The target was the Receptor L-domain domain-containing protein of Ancylostoma ceylanicum.

Target sequence: MSCMLLTRTTTNTTIECAMPPHLDSNVDFGDCTHLYGPLLVRSDVSHVKLSGKTSEYIYTGCIRINNTKLVDLSFLEKFRDFTAMPNCQQYIAGNEELCVEDPSELREWFPGINIYDNMEPCGDHQCYGGAVTESYLEETAECTTRVGDLIITQWHGKPPNINILYKTKEIHGRLIIYHNQGLGDFDYFKNVEKIGKPSIRGGFAPLT

Starting nanobody, numbered sequentially: EVQLVESGGGLVQAGGSLRLSCVASGITVEESALAWYRQPPGNERDWVATIVLGVIAYADSVKGRFTVSRDNAKNTLYLQMNSLEPEDTATYYCWDMQQDIWGQGTLVTVSS

All structures and binding changes described here came from computational prediction, and none was measured.

The first variant carried V55N in CDR2 of the nanobody, where valine lay against target residues E16, C17, A18 and Y36. It ranked far worse than the starting design, which remained the baseline. No reliable complex was predicted, possibly because a polar amide is costly to bury against this largely nonpolar strand surface.

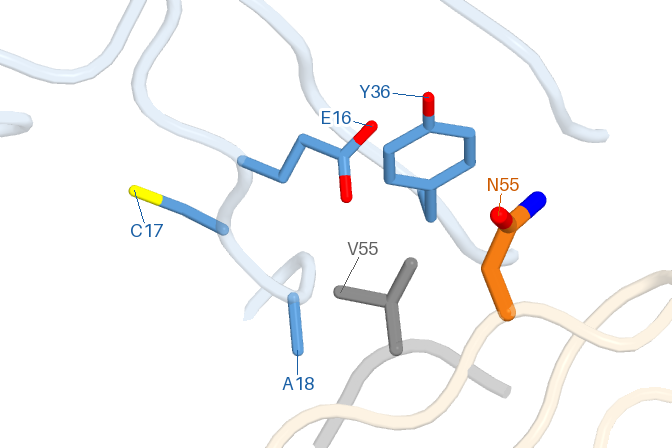
V55N beside target E16, C17, A18 and Y36, with the old side chain in gray, the new one in orange and target residues in blue. In every panel, a dashed line is a polar contact in that particular model; the text goes by what most predictions agree on, which may be fewer bonds.

L53I altered a CDR2 leucine that rested on target M85. Predicted binding was greatly reduced, and the change was discarded. The model could not place this variant with confidence. Since the two side chains are similar in size and hydrophobicity, the likely cause was shape: isoleucine branches next to the backbone, which this loop position may accommodate poorly.

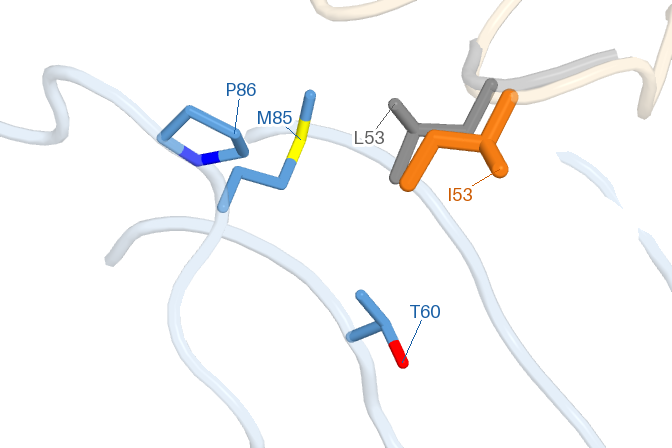
L53I with target T60, M85 and P86.

V52L/W95L combined changes in two loops. The CDR2 valine contacted target Y36, G37 and M85, while the CDR3 tryptophan lay on target H22. The modelled interaction became much weaker, and neither change was kept. No dependable binding geometry emerged. Leucine may have crowded position 52 or offered H22 too little surface at position 95, but the effects could not be separated.

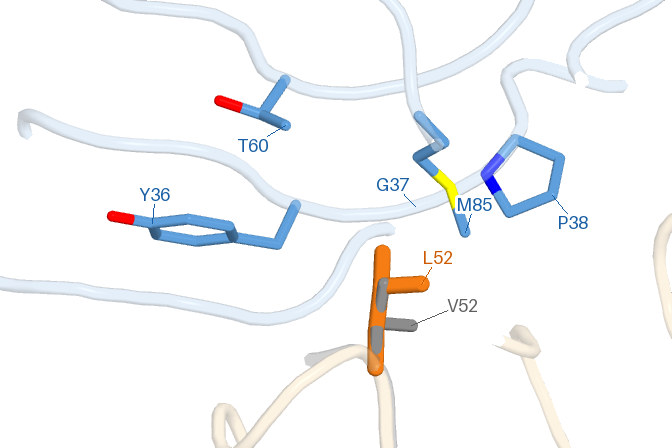
V52L with target Y36, G37, P38, T60 and M85, with the variant superimposed on the earlier design's pose.

In I56R, the residue replaced was a CDR2 isoleucine that only grazed target A18. Predicted binding was essentially unchanged, so the baseline stood. The arginine found no consistent partner on the target, suggesting a peripheral site where a long, charged side chain can remain in solvent.

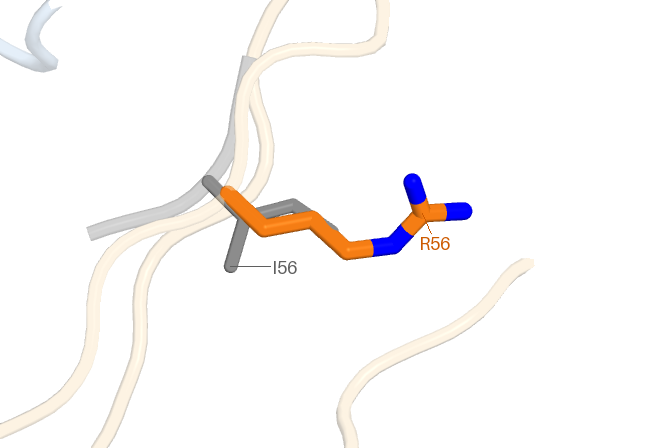
I56R, with no target residue near enough to be drawn.

T50K replaced a CDR2 threonine in marginal contact with target M19 and P21. This variant ranked far below the baseline and was dropped. Its position on the target was uncertain. Although the threonine contributed little direct contact, the space around it was probably too confined for lysine, whose charge would also be poorly satisfied there.

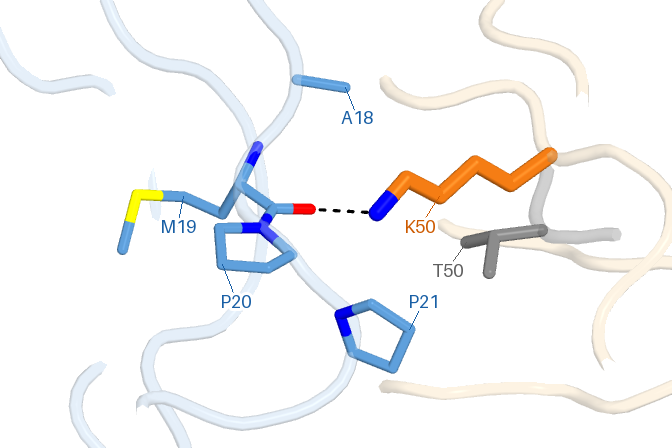
T50K with target A18, M19, P20 and P21.

V52Q changed only the nanobody valine that met target Y36, G37 and M85. Predicted binding fell sharply, and valine was retained. The prediction yielded no trustworthy complex. Because glycine has no side chain, position 52 probably approaches the target backbone closely at G37, a setting ill suited to a longer, polar residue.

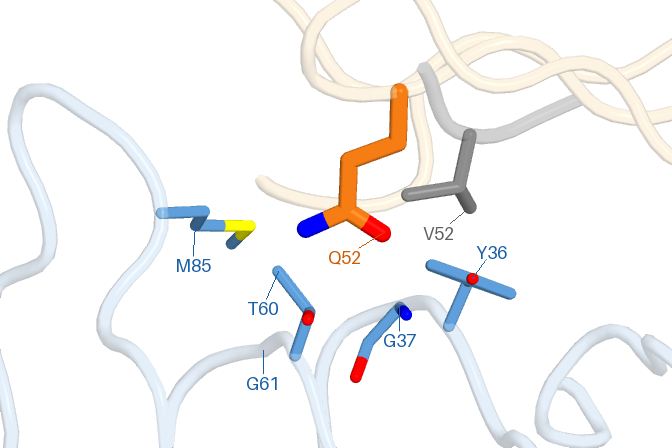
V52Q with target Y36, G37, T60, G61 and M85.

L53F substituted an aromatic ring for the CDR2 leucine on target M85. It ranked better and became the baseline. F53 kept M85 and also reached target Y36. Elsewhere, nanobody M97 gained a backbone hydrogen bond to target R64, and nanobody Q98 reached target C88, while nanobody E31 lost contact with target P86. The flat ring probably bridged the methionine and tyrosine better than leucine could, without the branching near the backbone found in isoleucine.

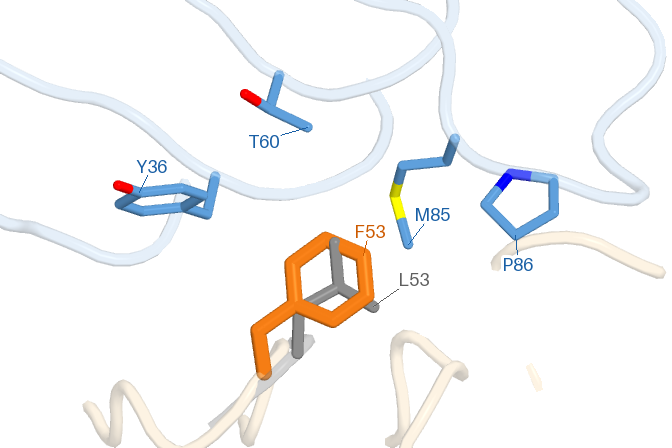
L53F with target Y36, T60, M85 and P86.

Q98L, in CDR3, removed a glutamine that contacted target M85 and C88 and hydrogen-bonded to the backbone of target P86. The modelled interaction became much stronger, and the change joined L53F in the baseline. L98 lay against target P38, C62 and M85, and the backbone hydrogen bond to R64 passed from nanobody residue 97 to 98. Nanobody F53 also gained contact with P86. Filling this nonpolar patch was apparently worth more than the glutamine's hydrogen bond to P86.

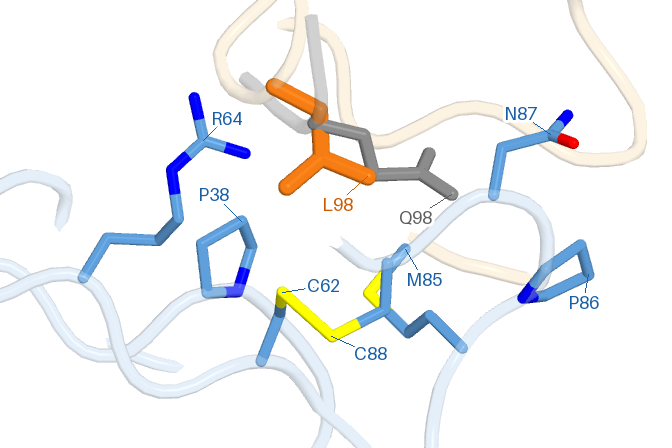
Q98L with target P38, C62, R64, M85, P86, N87 and C88.

L98E placed an acidic residue where the nanobody leucine met target P38, C62 and M85 and formed its backbone hydrogen bond to R64. Predicted binding was severely reduced, and leucine stayed. No convincing complex was obtained. Despite the nearby positive charge of R64, the carboxylate was probably too costly to bury among the nonpolar side chains.

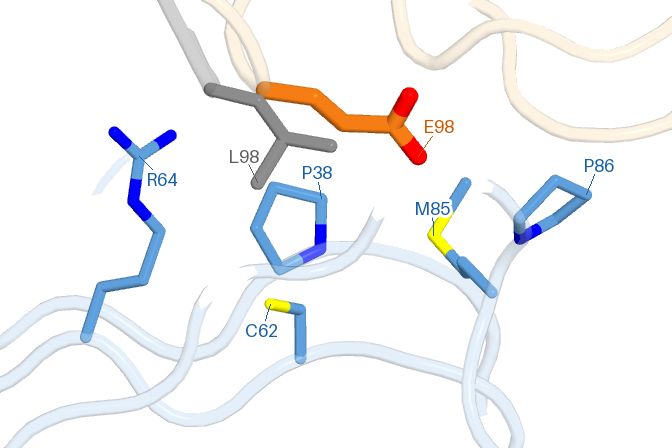
L98E with target P38, C62, R64, M85 and P86.

T50L altered the CDR2 threonine, which in this baseline lightly brushed target A18, M19 and P21. The variant ranked far worse and was not carried forward. As with lysine, the model found no reliable placement. That a neutral, hydrophobic residue also fared badly pointed to limited room rather than charge alone.

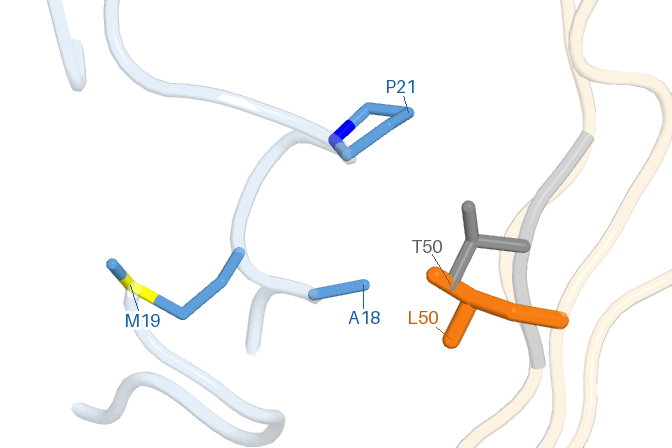
T50L with target A18, M19 and P21.

V52P/I56V changed two CDR2 residues, the valine against target Y36, G37 and M85 and the isoleucine at the edge of target A18. The modelled interaction weakened, leaving the baseline in place. P52 kept Y36 and G37 but exchanged M85 for A18, V56 still only skimmed A18, and nanobody E31 regained target P86. Given the earlier tolerance of arginine at 56, proline's constraint on the loop was the likelier cause, although it was not tested alone.

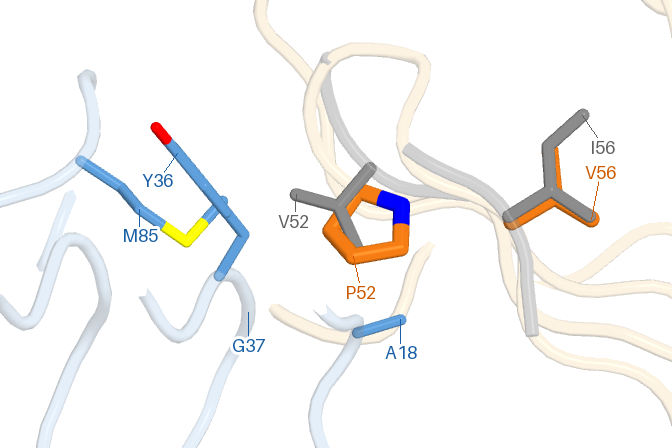
V52P/I56V with target A18, Y36, G37 and M85.

I56T/M97F paired a change at the CDR2 isoleucine bordering target A18 with one at the CDR3 methionine lying on target P21 and P38. Predicted binding improved, and both changes entered the baseline. T56 remained marginal, and F97 contacted the same prolines as methionine had. New contacts formed from nanobody E31 to target P86, V52 to target A18 and L98 to target R64. Aromatic rings often stack well on proline, which offered a plausible explanation, but neither change was isolated.

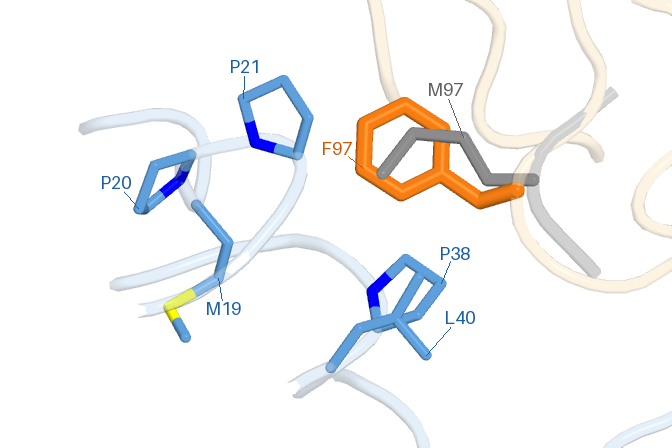
M97F with target M19, P20, P21, P38 and L40.

T50I/F97M replaced the nanobody threonine near target A18, M19 and P21 and restored methionine in place of the phenylalanine on target P21 and P38. It ranked worse, and the baseline was kept. I50 made contact with P21, whereas M97 touched only P38. Nanobody V52 shifted from target A18 to M85, and L98 lost its packing against target R64, though not its hydrogen bond. Added bulk at 50, loss of the ring at 97, or both could have been responsible.

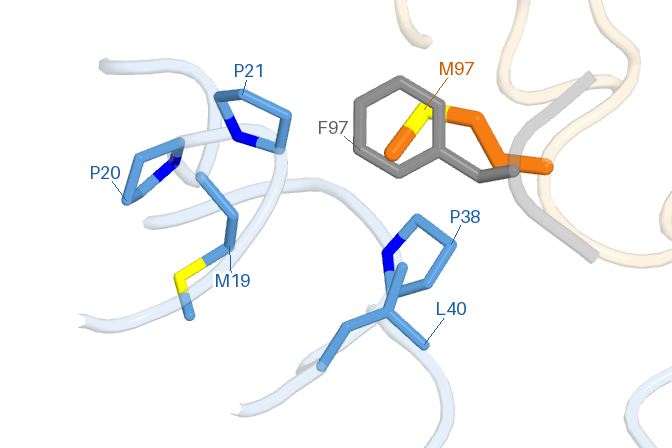
F97M with target M19, P20, P21, P38 and L40.

T28D changed a CDR1 threonine that had no persistent contact with the target. The variant ranked about level with the baseline and was not adopted. D28 likewise stayed clear of the target, which probably explained the tolerance. Nanobody L98 lost contact with target M85, with no evident effect on the ranking.

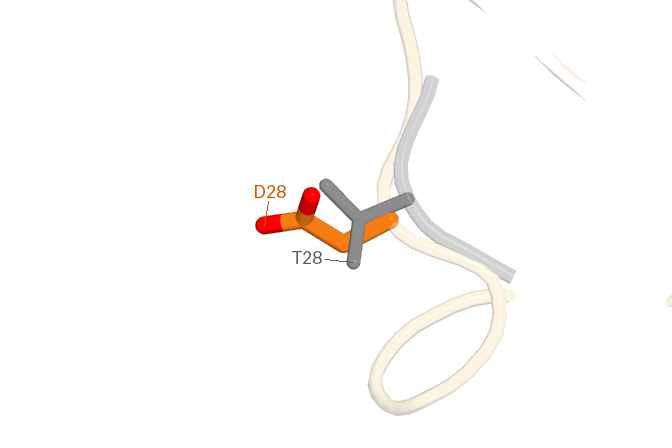
T28D, with no target residue close enough to be shown.

F97Y/L98V altered adjacent CDR3 residues, the phenylalanine on target P21 and P38 and the leucine against target P38, C62, R64 and M85. Predicted binding was greatly reduced, and both changes were rejected. Y97 kept both prolines. V98 retained the backbone hydrogen bond to R64 but otherwise touched only target C88, and nanobody E31 and F53 both lost target P86. Valine may have been too short to fill the leucine's site, though a cost from the tyrosine hydroxyl could not be excluded.

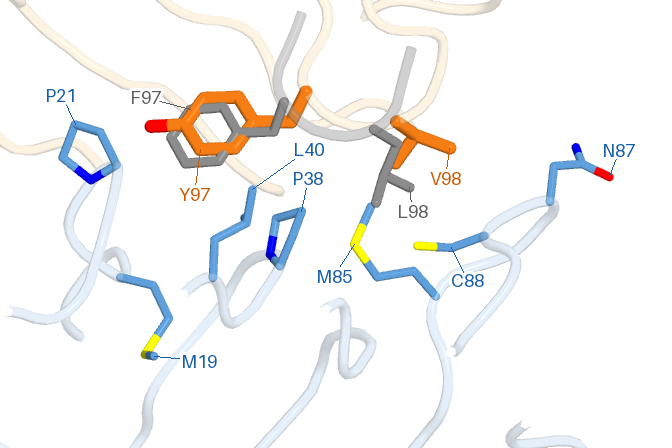
F97Y/L98V with target M19, P21, P38, L40, M85, N87 and C88.

L98Y put a larger, aromatic residue in place of the nanobody leucine contacting target P38, C62, R64 and M85. The modelled interaction was much weaker, so the baseline was unchanged. Y98 lay against target C62, M85, N87 and C88, losing P38 and the hydrogen bond to R64. Nanobody F97 left target P21 and picked up L40, C62 and R64, while E31 lost target P86 and V52 lost target A18. The bulky ring probably displaced CDR3, and the new contacts did not compensate.

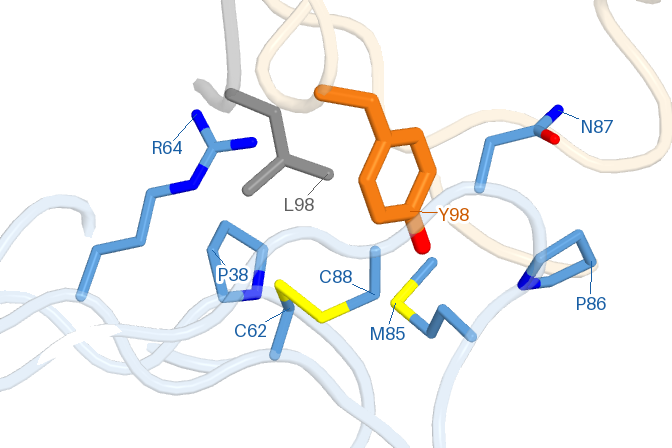
L98Y with target P38, C62, R64, M85, P86, N87 and C88.

The best design overall carried L53F/I56T/M97F/Q98L. It ranked far better than the starting nanobody, and its interface was predicted with confidence.

Final sequence: EVQLVESGGGLVQAGGSLRLSCVASGITVEESALAWYRQPPGNERDWVATIVFGVTAYADSVKGRFTVSRDNAKNTLYLQMNSLEPEDTATYYCWDFLQDIWGQGTLVTVSS

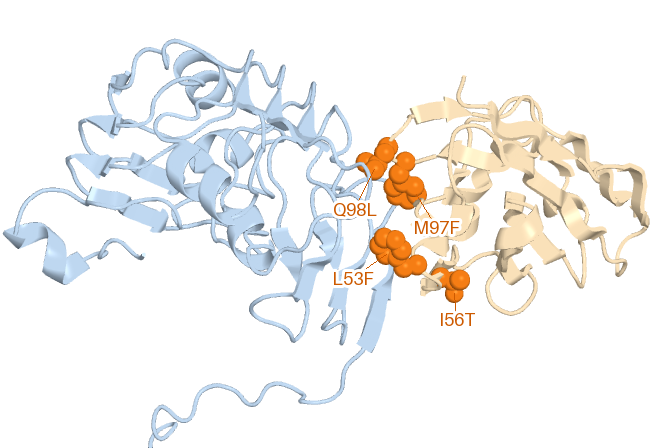
The whole final complex, with the target in pale blue, the nanobody in pale orange and the side chains that differ from the start as orange spheres.

Overall, the predictions favored closely fitted nonpolar side chains in CDR2 and CDR3. Leucine was preferred at nanobody position 98, against target P38, C62, R64 and M85, with a backbone hydrogen bond to R64. Phenylalanine was preferred at 53, across target Y36, T60, M85 and P86, and probably at 97, on target P21 and P38. Compact valines suited 52, beside target A18, Y36 and G37, and 55, over target E16 to A18 and Y36. The interface was completed by nanobody W95 on target H22, framework Y37 and W47 on target P21, A33 on target P38 and E31 on target P86, none of which was varied individually. Nanobody positions 28 and 56 tolerated the charged residues tried. The predictions disfavored residues larger than threonine at 50, polar amides at 52 and 55, isoleucine at 53, and glutamate, tyrosine or probably valine at 98.